How does a nanobody grip a greasy patch bordered by charges? The target, a RelE/ParE family toxin from a type II toxin-antitoxin system of Xanthobacter, presents hydrophobic side chains from helices and strands alongside acidic and basic ones. A binder must bury the former without leaving the latter stranded, away from water or a partner. All the structures and effects described here are model predictions, untested by experiment.

Target: MSFRLRATARRNIETIDAYLRAESPAAAVRTASRFLSTFERLSLFPYSGEPSSRPGVRVTAVPGTRYIVTYRVLPTRDVEVIAVIHSAQNRKT

Starting nanobody: QVQLVESGGALVQPGGSLRLSCAASGFGVIFMNMRWYRQAPGKEREWVAGMRTGGRGTSYEDSVKGRFTISRDDARNTVYLQMNSLKPEDTAVYYCNVEDDENYWGQGTQVTVSS

Here is the predicted structure of the unmutated complex.
Amino acid sequence: MSFRLRATARRNIETIDAYLRAESPAAAVRTASRFLSTFERLSLFPYSGEPSSRPGVRVTAVPGTRYIVTYRVLPTRDVEVIAVIHSAQNRKT
Amino acid sequence: QVQLVESGGALVQPGGSLRLSCAASGFGVIFMNMRWYRQAPGKEREWVAGMRTGGRGTSYEDSVKGRFTISRDDARNTVYLQMNSLKPEDTAVYYCNVEDDENYWGQGTQVTVSS
Repeated sequence: MSFRLRATARRNIETIDAYLRAESPAAAVRTASRFLSTFERLSLFPYSGEPSSRPGVRVTAVPGTRYIVTYRVLPTRDVEVIAVIHSAQNRKT
Repeated sequence: QVQLVESGGALVQPGGSLRLSCAASGFGVIFMNMRWYRQAPGKEREWVAGMRTGGRGTSYEDSVKGRFTISRDDARNTVYLQMNSLKPEDTAVYYCNVEDDENYWGQGTQVTVSS
């Protein structure tokens, strides 16, 4: 079992990284490490996140940050990471 | 688009050391499976070293084990190849590579080991 990042999730991560690096490269590195650890946990335990209101989409917090991950479990049991968003900003248009 | 730029190639004497850099842009190296390849004149490109995402594992071609070390600096978004105890047989153009959804290569950097 593995994880894949959807294009939206890749853009989210890049935007977050750029924001954090402007203030502290160390904070950016710590946050990226926590994202990766969360994705790796999901690859081992795909159903560890909570179901969301969207069918087939699950959510989990990124420990040690204010970010959440939305994802789905593919038929292969691989995880597709859909988005990484700030918990206070869980919906945007 | 991931872009990769190698640097640090030089002329060195046998037994010397050199550190190659692969600067990445477009995405974080912490999320990439990074590899080093080399190509000597008249030979096929050969795999040298690899590093899995998050530094979860490194691996080396047999002839470089114990002499070369792949590493990563996430703050600089850069992957390194530390080359020690260099031999004339290590003379090649060295390339960094990421294979994910797409296959990305740098332009290469020349390493020459000669007395």

Numbering is sequential along each chain. Mutations are always in the binder, and each trial is compared with the parent, the best design so far.

## Trial 1: Positions 30 and 56

What happens with Ile30 to Tyr in CDR1 and Arg56 to Asn in CDR2?

Result: Predicted binding is weaker. The parent's Ile30 rests on target Ala32, Ser33 and Leu36, and its Arg56 forms a salt bridge with target Glu40. The variant has no reliable pose; added bulk or lost charge could be responsible.

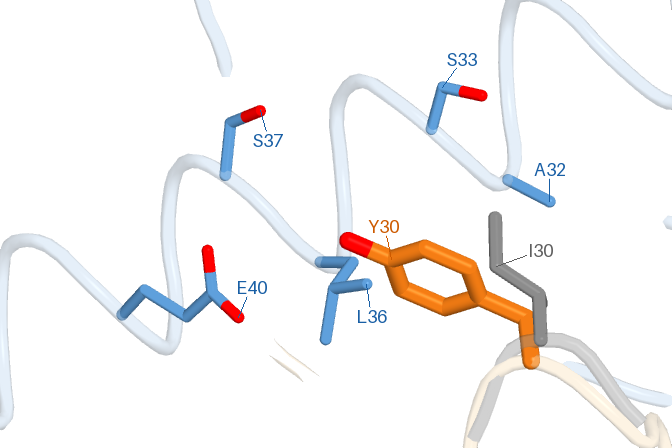
Ile30 to Tyr, overlaid on the parent's pose near target Ala32, Ser33 and Leu36, with the old side chain gray, the new orange and target residues blue. In every panel, a dashed line is a polar contact in that particular model; the text follows the consensus of the predictions, so the two can differ.

## Trial 2: Positions 31, 53 and 100

How about Phe31 to Tyr, Thr53 to Lys and Asp100 to Gln, one in each CDR?

Result: Computed binding hardly moves. Tyr31 keeps phenylalanine's hydrophobic contacts and adds a hydrogen bond to the target's Ala32 backbone. Lys53 packs against target Phe3 and bonds to its backbone, but neutral Gln100 loses the salt bridge to target Arg10. Gains and losses may cancel.

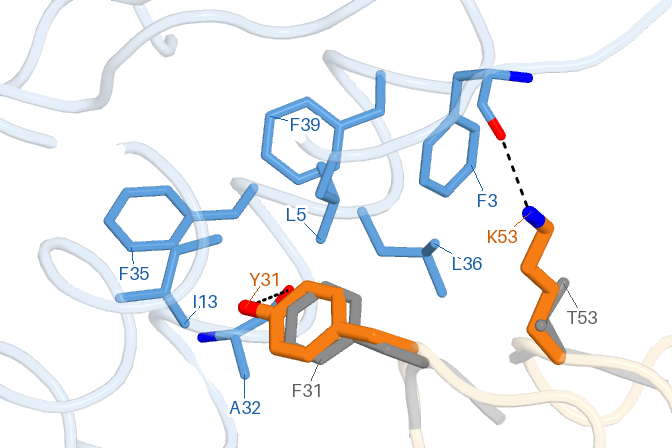
Phe31 to Tyr and Thr53 to Lys, with target Phe3, Ala32 and Phe35.

## Trial 3: Position 32

What does Met32 to Phe do in CDR1?

Result: Computed binding goes down. The methionine makes no lasting target contact, and the variant cannot be placed confidently, so the cause is unclear.

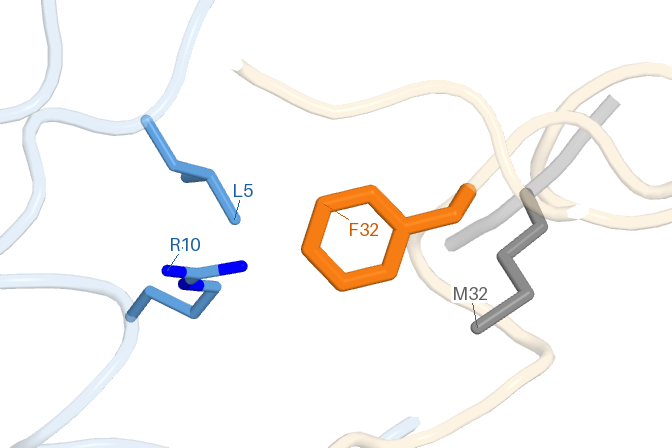
Met32 to Phe near target Leu5 and Arg10.

## Trial 4: Positions 28 and 29

What follows from Gly28 to Leu with Val29 to Thr, both in CDR1?

Result: Predicted binding is stronger, and both mutations enter the parent. Neither old residue holds the target steadily, nor does Thr29, but Leu28 lies against target Ile13 and Asp17. Binder Phe31 gains target Leu5, while binder Phe27 and Ile30 give up some packing. Leucine plausibly covers exposed surface, though its effect is not isolated.

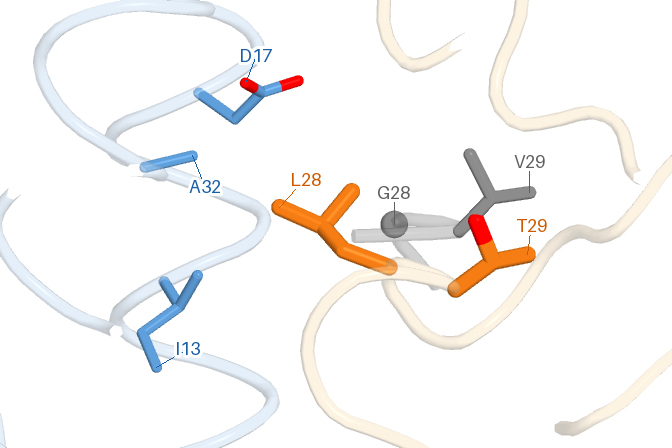
Gly28 to Leu and Val29 to Thr, with target Ile13, Asp17 and Ala32.

## Trial 5: Position 99

What does a charge reversal in CDR3, Glu99 to Lys, bring?

Result: Computed binding goes up, and Lys99 is kept. Neither side chain touches the target consistently, so the contacts offer no explanation.

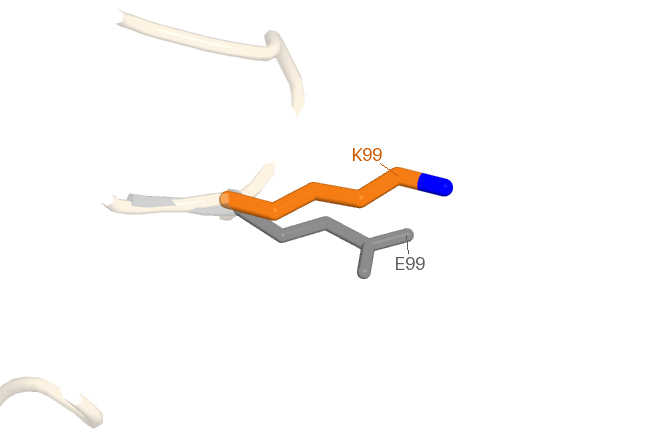
Glu99 to Lys, with no target residue near enough to draw.

## Trial 6: Position 28

How does Leu28 to Phe fare?

Result: Predicted binding is much weaker. Leucine fits against target Asp17, whereas phenylalanine leaves no dependable pose. A rigid ring may be too large for this spot on the helix.

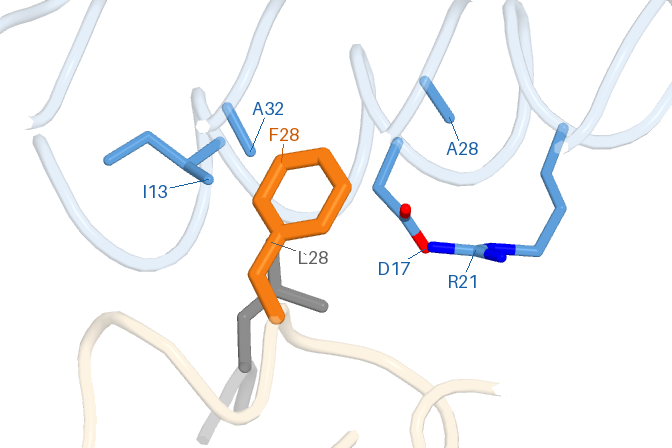
Leu28 to Phe among target Ile13, Asp17, Arg21 and Ala32.

## Trial 7: Position 31

And Phe31 to Ile, exchanging a ring for a branched chain?

Result: Computed binding goes down. Phe31 spans target Leu5, Ile13, Ala32, Phe35, Leu36 and Phe39. Isoleucine loses Ala32 and both aromatic partners, suggesting that this pocket needs a ring's reach as well as its hydrophobicity.

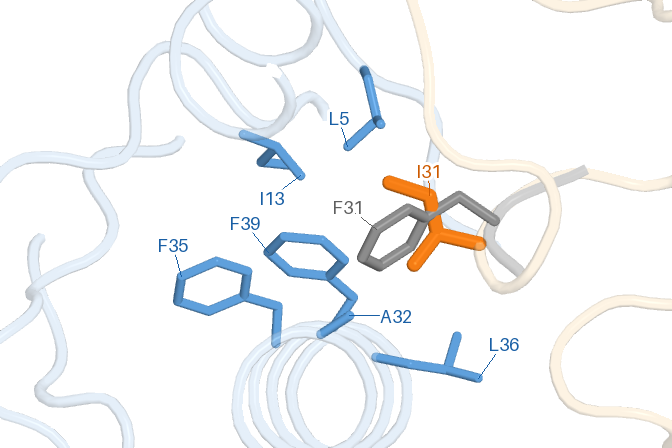
Phe31 to Ile, surrounded by target Leu5, Ile13, Phe35, Leu36 and Phe39.

## Trial 8: Positions 28, 31 and 101

What about Leu28 to Ile and Phe31 to Asp, with Asp101 to Asn in CDR3?

Result: Computed binding goes down sharply. No trustworthy pose remains. A carboxylate in Phe31's hydrophobic pocket is the likeliest cause, since burying charge is costly. However, the mutations also reshape the side chain against target Asp17 and remove the charge pairing with target Arg4.

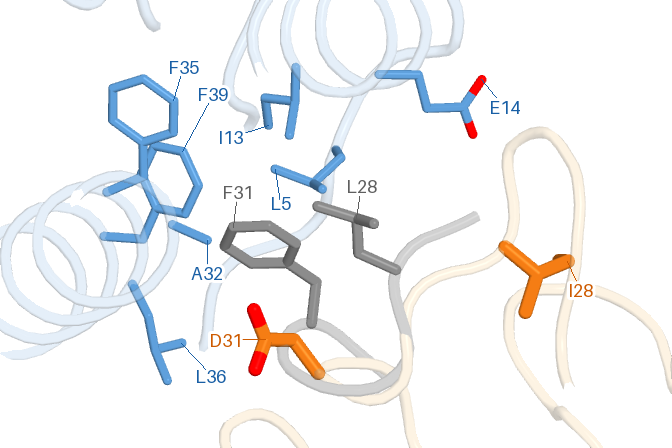
Phe31 to Asp and Leu28 to Ile, overlaid on the parent's pose near target Ile13, Phe35 and Phe39.

## Trial 9: Positions 32 and 53

What if Met32 to Phe comes with Thr53 to Pro in CDR2?

Result: Predicted binding is stronger, and the pair is carried forward. The old residues only graze the target; now Phe32 meets target Leu5 and Pro53 meets target Phe3, extending the hydrophobic contact along the strand. Phe32 alone lowered computed binding in trial 3, so its value seems to depend on the proline or the intervening mutations.

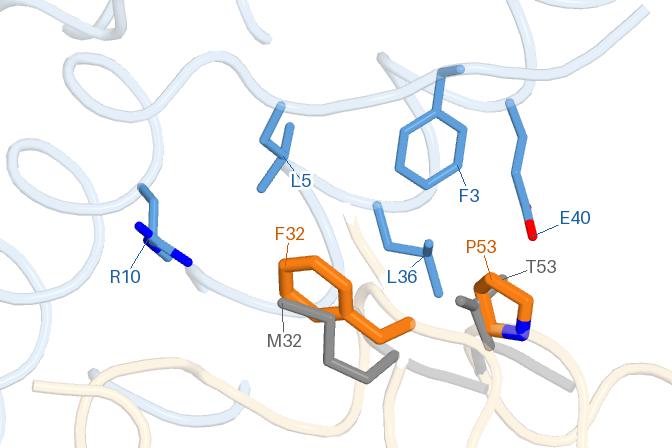
Thr53 to Pro and Met32 to Phe, with target Phe3, Leu5 and Arg10.

## Trial 10: Position 26

What comes of Gly26 to Tyr at the start of CDR1?

Result: Predicted binding is far weaker. Like glycine, tyrosine merely brushes target Glu14. Binder Arg56 gains packing on target Glu40, but binder Phe27, Leu28 and Phe32 slip from target Arg10, Ile13 and Leu5, respectively. The loop may need glycine's small size or backbone freedom.

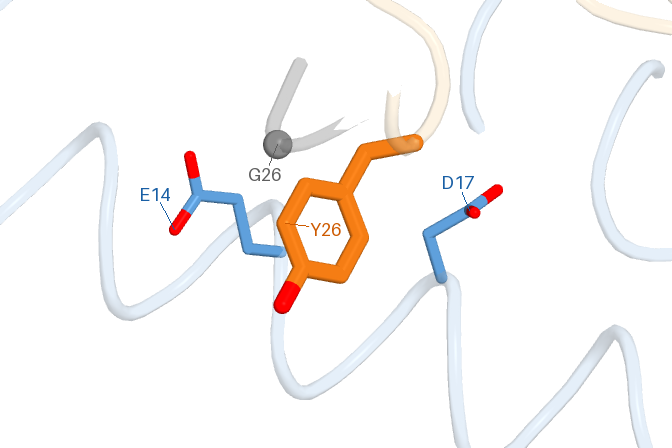
Gly26 to Tyr near target Glu14 and Asp17, with the parent overlaid on the new pose.

## Trial 11: Positions 52, 102 and 103

What is the effect of Arg52 to Ser in CDR2, with Glu102 to Pro and Asn103 to Asp in CDR3?

Result: Predicted binding is about the same, and the parent stays. None of these positions engages the target steadily, before or after.

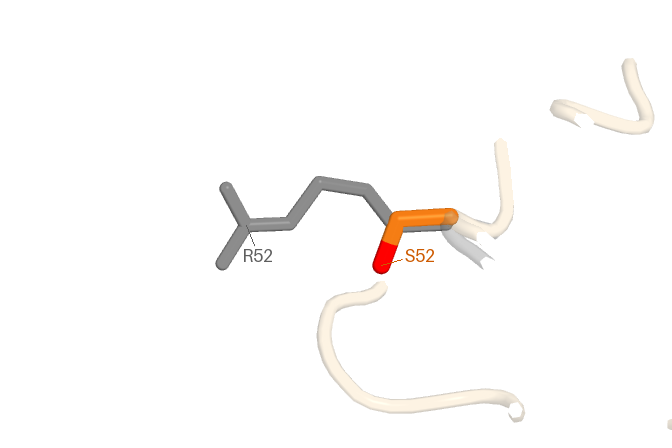
Arg52 to Ser, with no target residue close enough to show.

## Trial 12: Position 27

Where does Phe27 to Leu, in CDR1, take us?

Result: Computed binding is essentially unchanged, so Phe27 remains. Leucine preserves the packing on target Arg10 and the backbone hydrogen bond to target Glu14. A ring appears optional here.

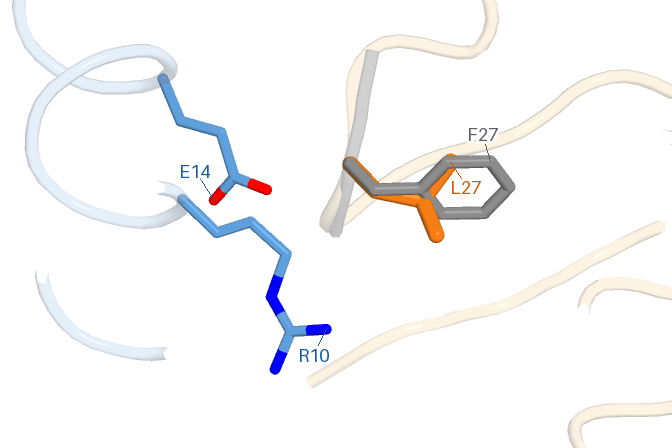
Phe27 to Leu beside target Arg10 and Glu14.

## Trial 13: Positions 101 and 103

How do Asp101 to Glu and Asn103 to Asp perform?

Result: Predicted binding holds level, and neither is adopted. Glu101 drops the salt bridge to target Arg4, position 103 stays out of contact, and binder Phe32 gains target Arg10. The bridge may be dispensable, or its loss offset.

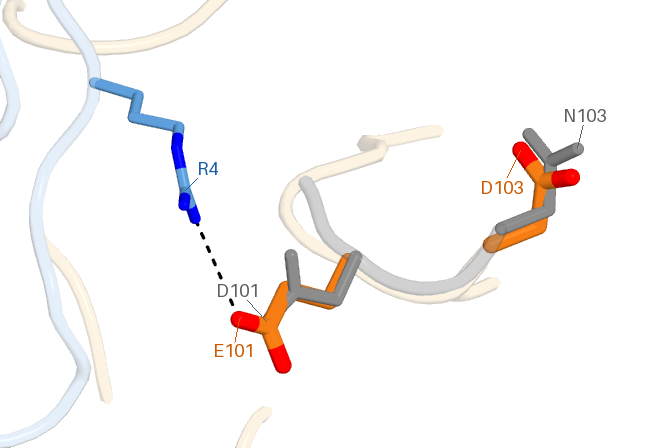
Asp101 to Glu and Asn103 to Asp, with target Arg4.

## Trial 14: Positions 26 and 54

What happens with Gly26 to His and, in CDR2, Gly54 to Met?

Result: Computed binding goes down steeply. Both glycines barely reach the target. His26 makes a backbone hydrogen bond to target Glu14, and Met54 lies on target Ser33 and Leu36. Yet binder Phe27, Ile30 and Pro53 lose target Arg10, Leu36 and Phe3, respectively. Either new side chain may displace established packing.

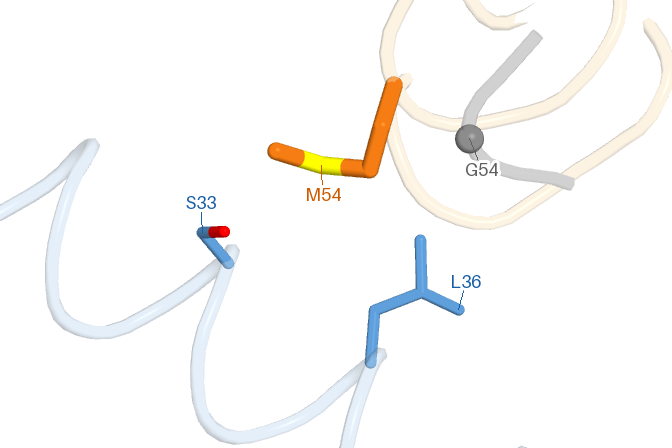
Gly54 to Met beside target Ser33 and Leu36.

## Trial 15: Position 28

What does Leu28 to Asn, a polar residue of similar size, do?

Result: Predicted binding is much weaker. Asparagine abandons target Ile13 and Asp17 and only skims target Ala32. Together with trial 6, this suggests that both hydrophobicity and shape matter here.

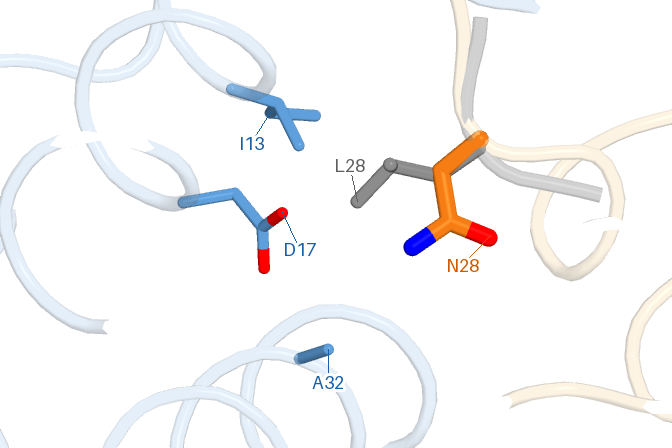
Leu28 to Asn near target Ile13, Asp17 and Ala32.

## Trial 16: Positions 57, 100 and 103

What about Gly57 to Thr in CDR2, with Asp100 to Glu and Asn103 to Asp?

Result: Computed binding goes up, and all three join the parent. The longer Glu100 keeps the salt bridge to target Arg10 and also packs against it, as binder Phe27 lets go. Positions 57 and 103 make no steady contact. Glutamate is a plausible contributor, but is never tried alone.

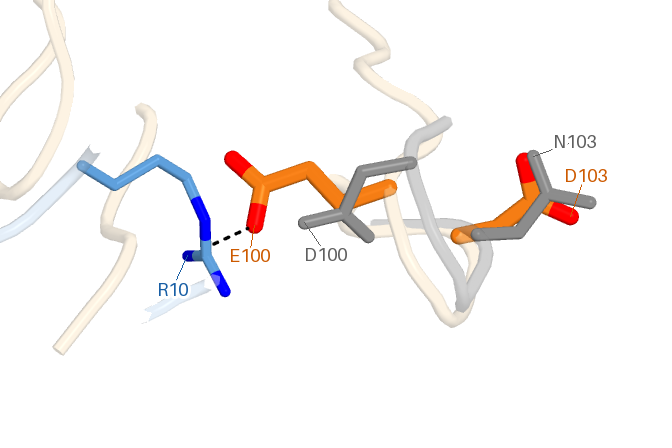
Asp100 to Glu and Asn103 to Asp, with target Arg10.

## Trial 17: Position 30

How does Ile30 to Trp compare?

Result: Predicted binding is weaker. Tryptophan extends isoleucine's contact with target Leu36 to Ala32 and Ser33, and hydrogen-bonds to the Ala32 backbone. Despite further gains at binder Pro53 and Asp101, binder Arg56 loses its salt bridge to target Glu40, and framework Ala75 its backbone bond to target Arg21. The bulky ring may shift the binder off these anchors.

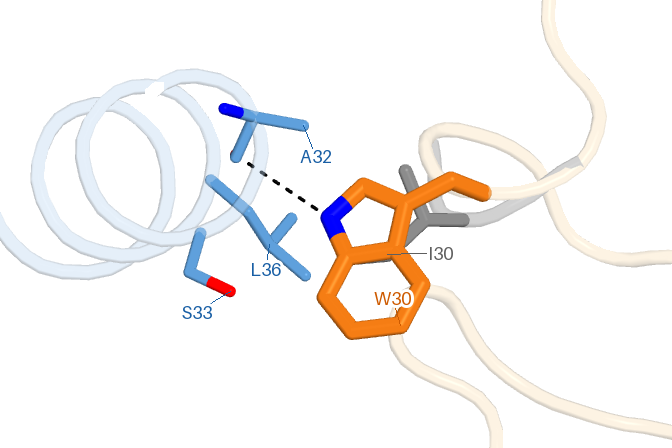
Ile30 to Trp against target Ala32, Ser33 and Leu36.

## Trial 18: Position 52

What does Arg52 to Ser do by itself?

Result: Computed binding goes up, and Ser52 is retained. Neither residue contacts the target steadily, leaving the gain unexplained. Trial 11 had a different parent and companion mutations, which may account for its flat outcome.

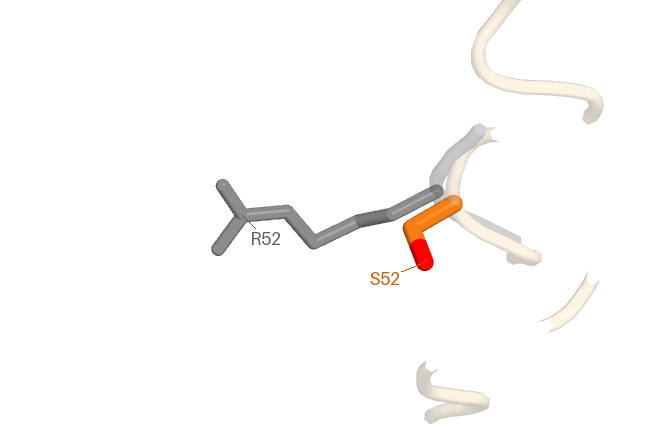
Arg52 to Ser, with no target residue within drawing range.

## What this target wants

The best design comes from trial 18, with predicted binding far stronger than at the start and a confidently modelled interface.

Final nanobody: QVQLVESGGALVQPGGSLRLSCAASGFLTIFFNMRWYRQAPGKEREWVAGMSPGGRTTSYEDSVKGRFTISRDDARNTVYLQMNSLKPEDTAVYYCNVKEDEDYWGQGTQVTVSS

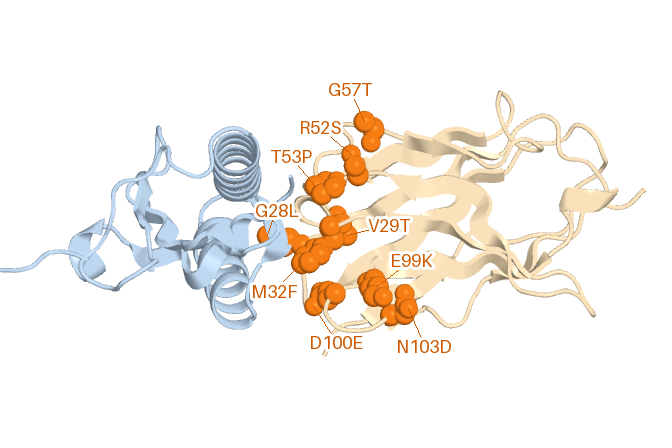
The whole final complex, with the target pale blue, the binder pale orange and side chains that differ from the start as orange spheres.

The predictions favor a hydrophobic core built on CDR1: an aromatic ring at binder position 31, in the pocket containing target Phe35 and Phe39, leucine at 28 against target Ile13 and Asp17, and isoleucine at 30 on target Ala32 and Leu36. Binder Phe32 and Pro53, favored as a pair, end up against target Arg10 and Phe3.

Around that core, they favor complementary charges, with binder Arg56 facing target Glu40 and binder Glu100 facing target Arg10, while the backbone of framework Asp74 and Ala75 holds target Arg21. They argue against a smaller or charged residue at 31, an aromatic or polar one at 28, large rings at 30 and bulk in place of Gly26. New contacts seem most useful when they leave the existing anchors in place.